Researcher: The target is a DUF192 domain-containing protein from Hyphomicrobiales, possibly just one domain of it: MIETVSGEARRFAMEYAITVGEREQGLMGRKLLGPDEGMIFDFGATQSAVMWMKNTILSLDMLFVNEKGEVVGVAERTQPYSEDIIPSPGPVRYVIEINGGRAQALGITPGSRVVQGLRPPS

The starting antibody Fv, numbered sequentially along each chain, is: VH: QVQLVESGGGVVQPGRSLRLSCAASGFTFSDYNMHWVRQAPGKGLEWVAVISYDGKKKYYTDSVKGRFTISRDNSKNTLYLQMNTLRAEDTAVYYCARDFQIVRPPYFHILPVWGKGTTVTVSS VL: DIQMTQSPSSLSASVGDRVTITCRASQSIGKSLNWYQQKPGKAPKLLIYAADSLESGVPSRFSGSGSGTDFTLTISSLQPEDFATYYCQQFKSKPVTFGGGTKVEIK

In silico complex, binder last:
């Protein structure tokens, strides 16, 4: 669940990419992603990250999230199949990918917070 | 503390072989693609090879293809470079380097962590 | 293969100077370019990745800019510890290639 800067709650059903193989695969080849679905990439530690859209059919918004759960950057409406790199805005621990345009539609901006769900349920 | 320590360098004659090792510590070795980069005396940096985190994909610069083999043993946190049929132009300091962590793309070549290097001298 | 051309090959500067180093790719590489610093007898150190992103722990006087074929590393106020050789490196395609280096020396 993500809380916007204005305090509105936004809920998503998330898949998790935690192992190196899961993170490498990501959403490649995925044809459908529901408007309230997404994927959380957990790097296991805070560090600089670089993303791209290679082999990715969907347009995605990428939320760059620090160890504390704060959104520190958003890359909106990334281009499908692009091999251009998308660097994080400094060290982050997580990247959250959702459908392209959902961040803007839901008011998710830098300063928004992930208040729960950064880790899978145990 | 993330650390890479190379070893196995030395002075050898042309046509001989050497095996370089790189001992990794302070991070999960099997999560990272690994590189060898060399630097001839008084010259710039030259990328030599990369091996994927799982050891399944290997790429080489043209001047070493067929002579050098990159490998890794993830159970020992060790990267290797087997150098066969050595030539005078292979004389260099050889650096072990760790790639950025894998997210997407799997083939970044951004090298934030380097070892101190090991020197290979090929002379008659 | 993508060739990387750095200029100048060397420069002399004083502490406090603004220093600019350029790197040109033989074809467009987007932002797939890194900058490294190397001091004599030491391994290279990553300064800038993805053209303009500052690596953790690197002083803010270092900055990168550019996209496509033309890239710039800037040191806003040169410090005594910044006298070194600087390399650009592309990662758009294999083989990975480095520029020839720019040596920054005390004037």
């Amino acid at each position: 669940m993500i809380e916007t800067v204005s305090g509105e709650a936004r809920r998503f059903a998330m898949e998790y990419a935690i192992t190196v193989g899961e993170r490498e695969q990501g959403l490649m080849g995925r044809k459908l992603l529901g408007p309230d679905e997404g994927m959380i990439f957990d790097f296991g530690a805070t560090q600089s990250a670089v993303m791209w859209m290679k082999n990715t059919i969907l347009s995605l918004d990428m939320l760059f999230v620090n160890e504390k759960g704060e959104v520190v950057g958003v890359a909106e409406r990334t281009q499908p199949y692009s091999e251009d790199i998308i660097p994080s805005p400094g060290p982050v621990r997580y990247v959250i990918e959702i459908n392209g345009g959902r961040a803007q539609a839901l008011g998710i901006t830098p300063g928004s917070r992930v208040v729960q769900g950064l880790r899978p349920p145990s | 503390q993330v650390q890479l320590v190379e070893s196995g360098g030395g002075v050898v004659q042309p046509g001989r072989s050497l095996r370089l090792s790189c001992a990794a510590s302070g991070f999960t070795f099997s999560d990272y693609n690994m590189h060898w980069v060399r630097q001839a005396p008084g010259k710039g940096l030259e990328w030599v090879a990369v091996i994927s985190y799982d050891g399944k994909k290997k790429y080489y610069t043209d001047s070493v293809k067929g002579r050098f083999t990159i490998s890794r043993d993830n159970s020992k946190n060790t990267l290797y470079l087997q150098m066969n049929t050595l030539r005078a132009e292979d004389t260099a300091v050889y650096y072990c380097a760790r790639d950025f962590q894998i997210v997407r793309p799997p083939y970044f070549h951004i090298l934030p962590v380097w070892g101190k290097g090991t020197t290979v001298t090929v002379s008659s | 293969d993508i060739q990387m051309t750095q200029s100048p090959s060397s420069l002399s500067a004083s502490v406090g100077d603004r220093v600019t180093i350029t790197c040109r790719a033989s074809q467009s590489i987007g932002k797939s370019l890194n900058w490294y610093q190397q001091k004599p007898g030491k391994a290279p150190k990553l300064l800038i990745y993805a053209a303009d992103s500052l690596e953790s722990g690197v002083p803010s006087r270092f900055s990168g800019s550019g996209s496509g074929t033309d890239f710039t590393l800037t040191i806003s106020s040169l410090q005594p510890e910044d006298f070194a050789t600087y390399y650009c490196q592309q990662f758009k395609s294999k083989p990975v290639t480095f520029g020839g280096g720019t040596k920054v020396e005390i004037k």

Modeller: Every effect on binding here comes from a calculation on a predicted structure, not from an experiment.

Researcher: What happens with VH Val103Leu, VL Ser53Leu and VL Ser56Phe?

Modeller: Predicted binding is essentially unchanged, so the starting design stays. In CDR-H3, Leu103 keeps valine's backbone hydrogen bond to the target's Glu24 and its contact with Phe43 and Met51, but loses Phe41. The larger CDR-L2 side chains rest against the target's Pro87 and Pro91, which the serines only grazed, for no net benefit.

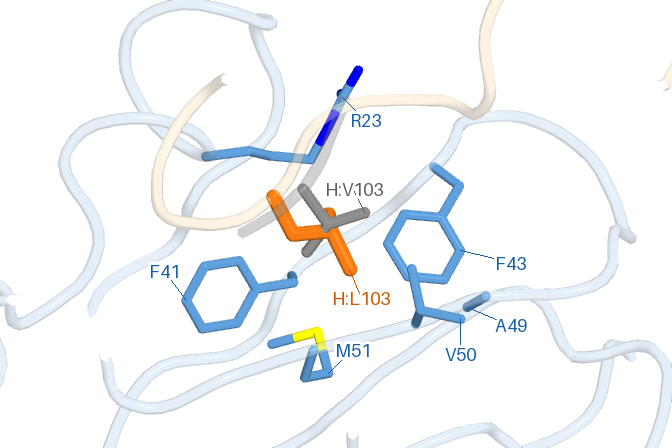
VH Val103Leu near the target's Phe41, Phe43 and Met51, with old side chains gray, new ones orange and target residues blue. In every panel, a dashed line is a polar contact in that particular model; the text goes by what most predictions agree on, which may be fewer bonds.

Researcher: How about VH Ile102Ser, Val103Ile and Pro105Ser?

Modeller: Predicted affinity rises, making this the best design so far. VH Ile103 reaches the target's Val95 as well as Phe41, Phe43 and Met51, and its backbone bond switches from Glu24 to Val50. VH Ser102 lies against the target's Val50, whereas isoleucine touched Val20 and Glu24, and VH Ser105 keeps proline's contact with the target's Trp52. The loop seems to reseat with a fuller hydrophobic fit, though no single edit can take the credit.

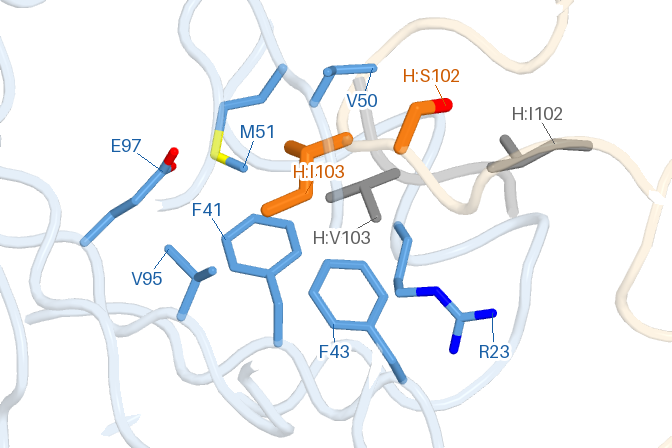
VH Val103Ile and Ile102Ser with the target's Phe41, Val50, Met51 and Val95.

Researcher: And VH Tyr53Val and Pro106Leu with VL Tyr49Trp?

Modeller: Predicted binding is weaker, so these are dropped. In CDR-H2, valine only brushes the target's Val20, where tyrosine sat firmly, and VH Leu106 loses proline's contact with the target's Glu24. At framework position VL 49, tryptophan gains the target's Ala49, Pro87 and Ser88 but gives up Val50. VH Ile103 also loses its Val50 bond and Val95 contact on the target, suggesting a displaced CDR-H3.

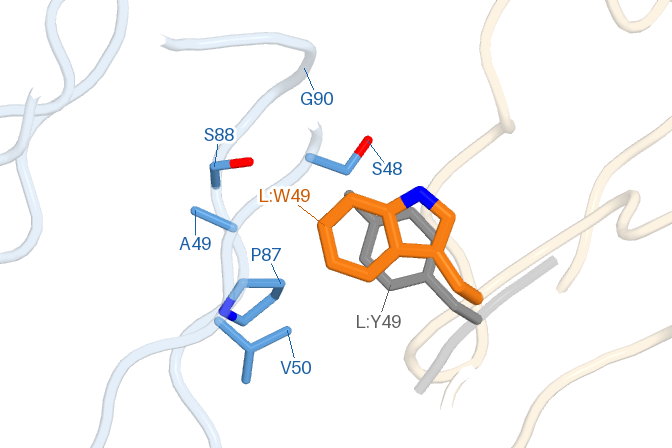
VL Tyr49Trp beside the target's Ser48, Val50 and Pro87.

Researcher: What do VH Gln101Asn, VL Ala50Glu and VL Ser53Asn do?

Modeller: Predicted affinity falls sharply, and they are discarded. VH Gln101 was hydrogen-bonded to the target's Arg23 and Val50 and lay against Phe43 and Gln47. Asparagine has less reach, and VL Glu50 puts a charge near the target's hydrophobic Ile85. Either might hurt, but the complex is too uncertain to show new contacts.

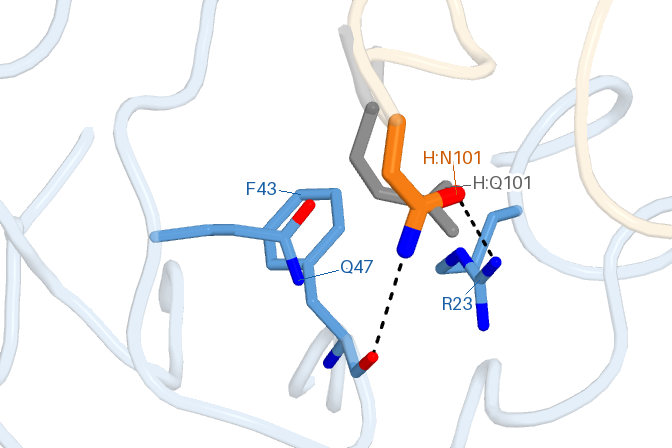
VH Gln101Asn with the target's Arg23, Phe43 and Gln47.

Researcher: What about VH Pro106Lys alone?

Modeller: Predicted binding holds about level, and the edit is not adopted here. Lysine lies against the target's Trp52, whereas proline touched Glu24. VH Gln101 and Ser102 gain hydrogen bonds to the target's Phe43 backbone and Glu24 respectively, while VH Ile103 lets go of the target's Val50 and Val95. The gains and losses appear to cancel.

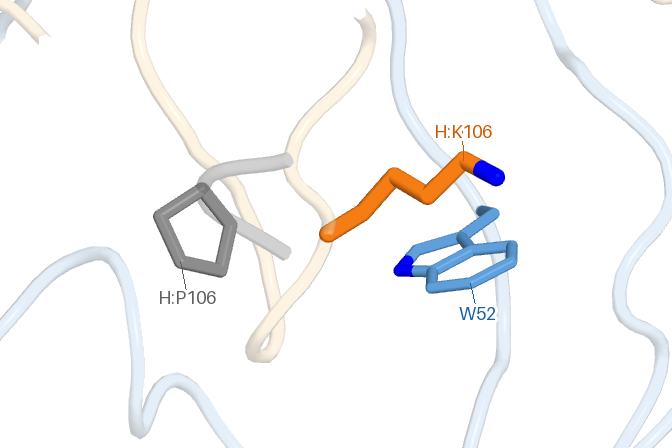
VH Pro106Lys near the target's Trp52, with the old binder laid onto the new pose.

Researcher: How does VH Phe100Met with VL Ser53Ala fare?

Modeller: Predicted binding is much stronger, and this becomes the best design so far. Methionine covers the same target residues as phenylalanine: Ser48, Ala49 and Val50. VL Ala53 settles against the target's Pro87, which serine hardly met, and VL Tyr49 now reaches it too. A flexible methionine may fit this loop better, and a methyl group suits proline's nonpolar ring, but their shares cannot be separated.

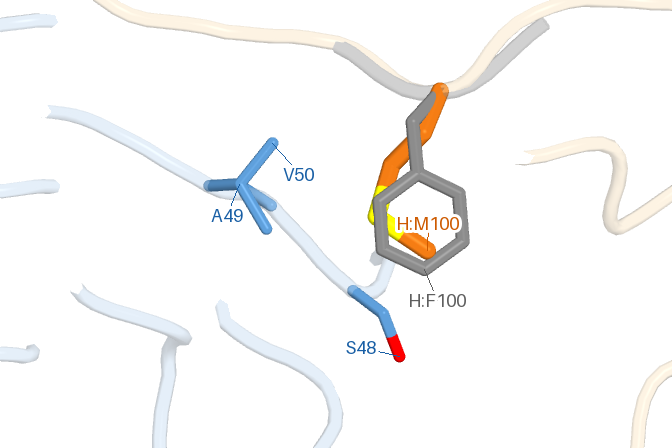
VH Phe100Met against the target's Ser48, Ala49 and Val50.

Researcher: What comes of VH Ser102Ala and Arg104Tyr with VL Tyr49Glu?

Modeller: A steep fall in predicted affinity rules this candidate out, and no reliable binding mode emerges. VH Arg104 formed a salt bridge with the target's Glu97, hydrogen-bonded to Arg23 and Trp52, and touched Met28. Tyrosine cannot supply that charge. VL Glu49 also replaces a ring lying over the target's Ser48, Val50 and Pro87. Both seem costlier than removing the VH Ser102 hydroxyl beside the target's Val50.

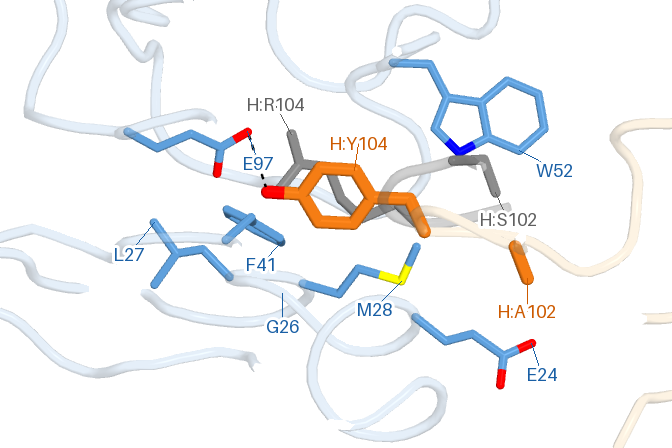
VH Arg104Tyr and Ser102Ala with the target's Met28, Trp52 and Glu97.

Researcher: And VH Tyr53Asp, Ser105Gly and Phe108Tyr?

Modeller: Predicted binding is far weaker, so none is kept. VH Phe108 sat among the target's Val50, Met51, Trp52 and Ile85, where an added hydroxyl may be unwelcome. Aspartate puts a charge by the target's Val20, and glycine removes the side chain next to Trp52. Without a dependable structure, these remain possibilities.

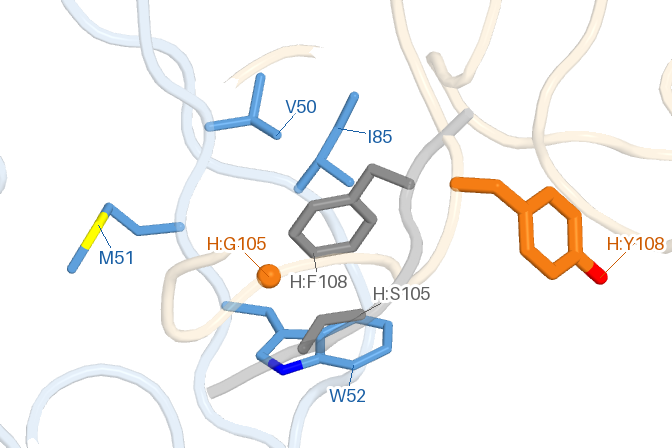
VH Phe108Tyr and Ser105Gly with the target's Val50, Met51, Trp52 and Ile85.

Researcher: What about VH Ser105Ala with VL Tyr49His?

Modeller: Predicted affinity falls a long way, and the pair is dropped. Alanine still touches the target's Trp52, but histidine only skims Ser48 and Val50 and misses Pro87, all of which tyrosine covered. VH Tyr32 also loses the target's Gln47, and VH Met100 loses the target's Ala49. The smaller, more polar ring plausibly loosens this whole edge.

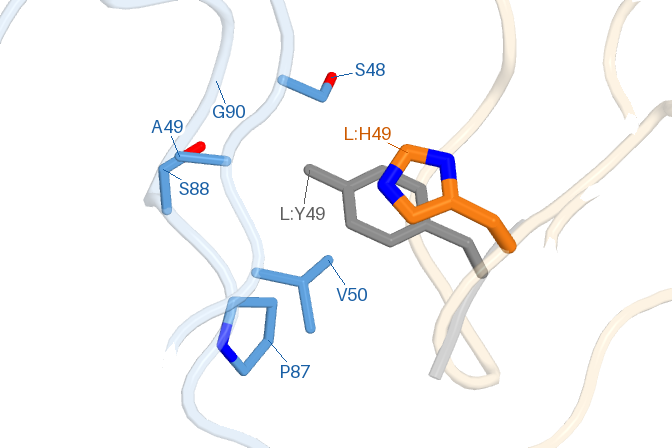
VL Tyr49His beside the target's Ser48, Val50 and Pro87.

Researcher: How do VH Arg104Leu and Pro106Arg do with VL Tyr49Asp?

Modeller: They give much weaker predicted binding and are set aside. Leucine cannot form a salt bridge with the target's Glu97, and aspartate is a poor substitute for a ring over Val50 and Pro87. Arginine at VH 106, where proline only grazed the target's Glu24, does not compensate. The candidate cannot be placed reliably, so the cause stays open.

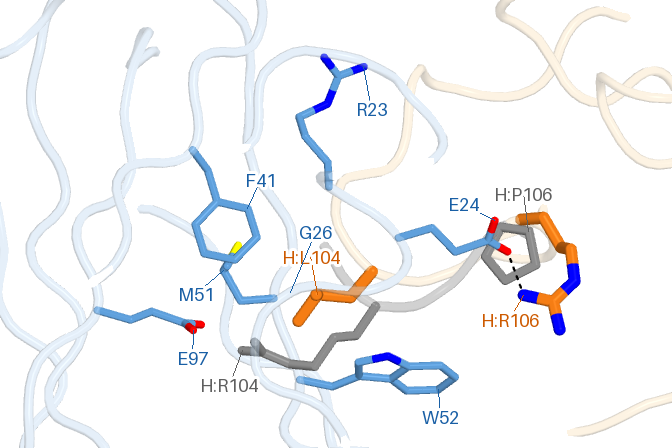
VH Arg104Leu and Pro106Arg with the target's Glu24, Trp52 and Glu97.

Researcher: What happens with VH Ser105Asn and VL Glu55Ile?

Modeller: Predicted affinity falls, so the best design so far stands. Asparagine retains serine's contact with the target's Trp52. In CDR-L2, Glu55 was hydrogen-bonded to the target's Ser48, which isoleucine scarcely reaches and has no polar side-chain group to bond with. That loss is a plausible cause, though it is not isolated.

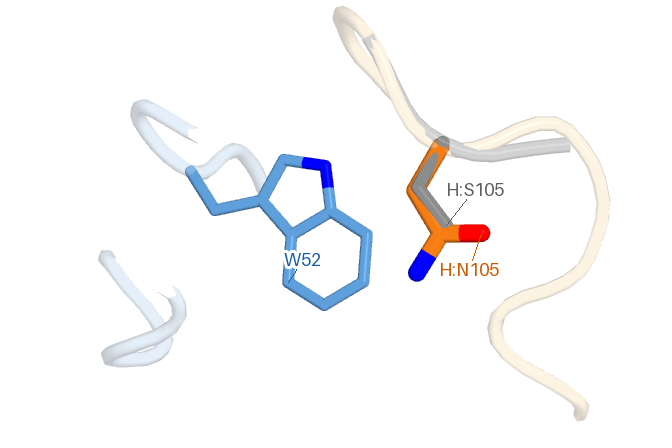
VH Ser105Asn next to the target's Trp52.

Researcher: And VH Asp99Gln by itself?

Modeller: Predicted binding is stronger, and the edit joins the best design so far. Neither side chain touches the target consistently, and VH Gln101 even loses its hydrogen bond to the target's Arg23, so the contacts do not explain it. Removing a charge at the base of CDR-H3 might act through the loop's shape.

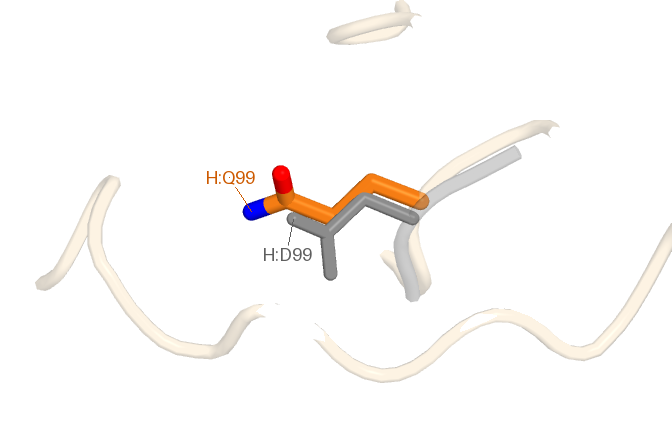
VH Asp99Gln, with no target residue close enough to draw.

Researcher: What do VH Ser105Arg, VH Phe108Leu and VL Tyr49Gln give?

Modeller: A large fall in predicted affinity, so they are left behind. Arginine still meets the target's Trp52, but leucine keeps only Val50, losing Met51, Trp52 and Ile85. VL Gln49 makes only glancing contact where tyrosine lay, and VH Met100 and Ile110 both come away from the target's Val50. Removing both rings probably leaves this hydrophobic surface poorly covered.

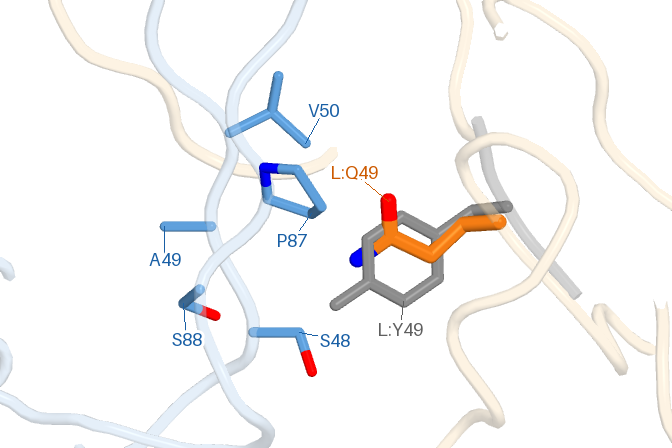
VL Tyr49Gln beside the target's Ser48, Val50 and Pro87.

Researcher: How about VH Tyr32Phe and Arg104Lys with VL Tyr49Asp?

Modeller: Predicted binding is far weaker, with no trustworthy arrangement of the complex, and nothing carries forward. In CDR-H1, phenylalanine lacks the hydroxyl tyrosine offers for bonding to the target's Gln47. Lysine keeps the charge facing the target's Glu97 but has fewer hydrogen-bond donors than arginine. Since VL Tyr49 is replaced too, this does not show that lysine itself is unsuitable.

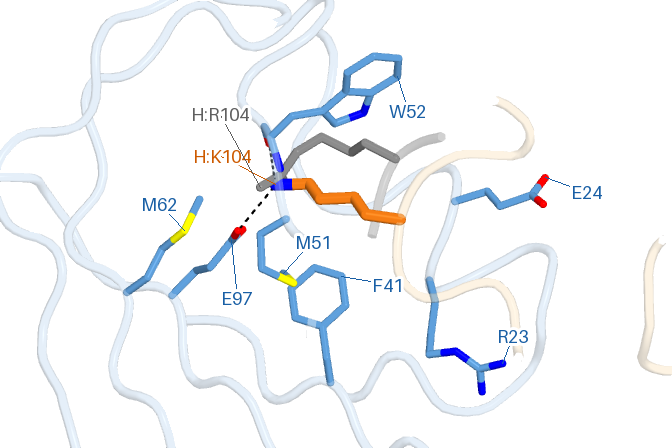
VH Arg104Lys with the target's Arg23, Trp52 and Glu97.

Researcher: What about VH Pro106Lys together with VL Ser32Phe and Val96Ala?

Modeller: Predicted affinity rises, and this is now the best design so far. In CDR-L1, Phe32 lies against the target's Trp52, whereas serine only brushed Ile85. VH Lys106 makes firmer contact with the target's Glu24 than proline did, and VL Ala50 closes on the target's Ile85. VL 96 has no lasting target contact either way. Lysine alone made little difference in an earlier design, so the new aromatic pairing is an attractive, unproven explanation.

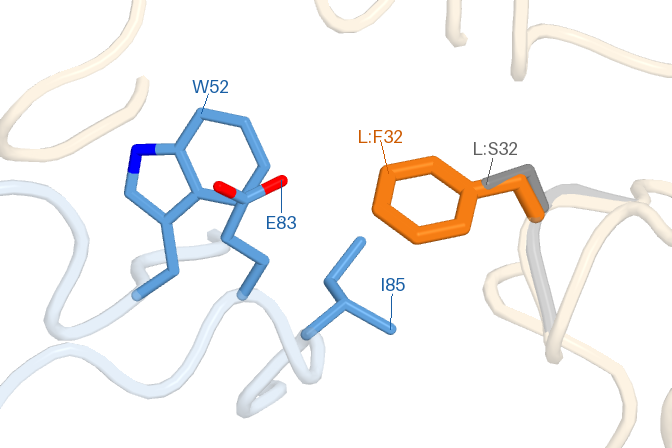
VL Ser32Phe with the target's Trp52, Glu83 and Ile85.

Researcher: And VH Tyr32Phe, Gln101Asn and Ile103Asn?

Modeller: Predicted binding becomes much weaker, so they are not kept. VH Phe32 still touches the target's Gln47 but loses the hydrogen bond, while VH Asn101 makes one to that residue and keeps its backbone bond to the target's Val50. VH Asn103 bonds to the target's Trp52 backbone and Glu97, but gives up Phe43, Val95 and the Val50 bond. New polar bonds seem a poor trade for filling this hydrophobic pocket.

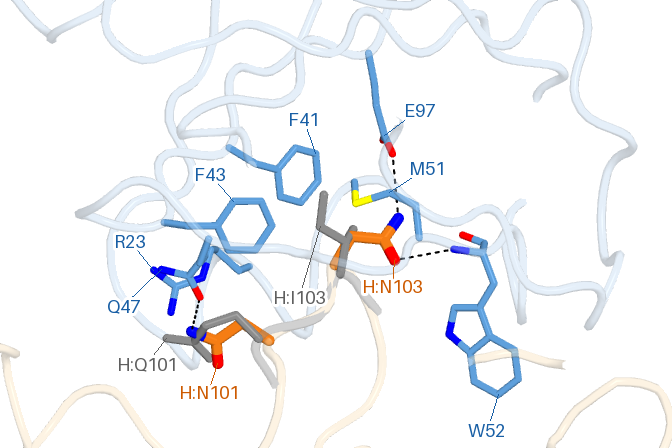
VH Ile103Asn and Gln101Asn with the target's Phe43, Gln47, Trp52 and Glu97.

Researcher: Which design comes out best overall?

Modeller: The one carrying VH Asp99Gln, Phe100Met, Ile102Ser, Val103Ile, Pro105Ser and Pro106Lys, with VL Ser32Phe, Ser53Ala and Val96Ala. Its interface is confidently modelled, and its predicted binding is far stronger than at the start.

Its sequence is: VH: QVQLVESGGGVVQPGRSLRLSCAASGFTFSDYNMHWVRQAPGKGLEWVAVISYDGKKKYYTDSVKGRFTISRDNSKNTLYLQMNTLRAEDTAVYYCARQMQSIRSKYFHILPVWGKGTTVTVSS VL: DIQMTQSPSSLSASVGDRVTITCRASQSIGKFLNWYQQKPGKAPKLLIYAADALESGVPSRFSGSGSGTDFTLTISSLQPEDFATYYCQQFKSKPATFGGGTKVEIK

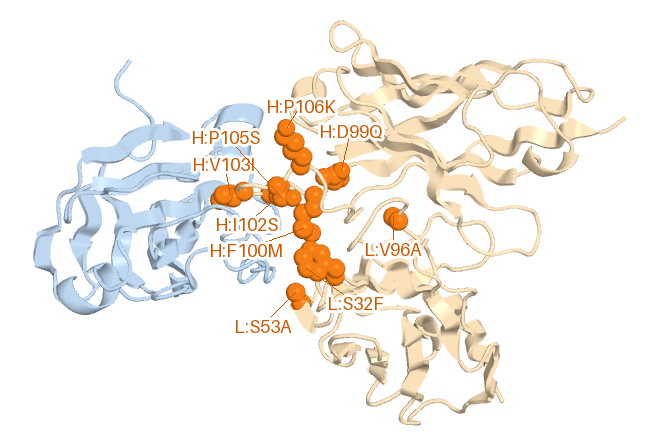
The final complex, with the target pale blue, the binder pale orange and side chains that differ from the start as orange spheres.

Researcher: What does this target want from a binder?

Modeller: The predictions favor a CDR-H3 that fills hydrophobic surface and bonds its backbone to the target's Val50. That means isoleucine at VH 103 among the target's Phe41, Phe43, Met51 and Val95, methionine at VH 100 along the target's Ser48 to Val50, and neutral glutamine at VH 99. They favor aromatic rings at VH 108 and VL 32 by the target's Trp52, and tyrosine at VL 49 with alanine at VL 53 by the target's Pro87.

The polar links to preserve are VH Arg104 with the target's Glu97, VH Tyr32 with the target's Gln47, and VL Glu55 with the target's Ser48. The changes to avoid are a polar side chain at VH 103 and replacements for VH Arg104, Ser105, Phe108 or VL Tyr49. These always came with other edits, so each is a caution drawn from combinations with weaker predicted binding.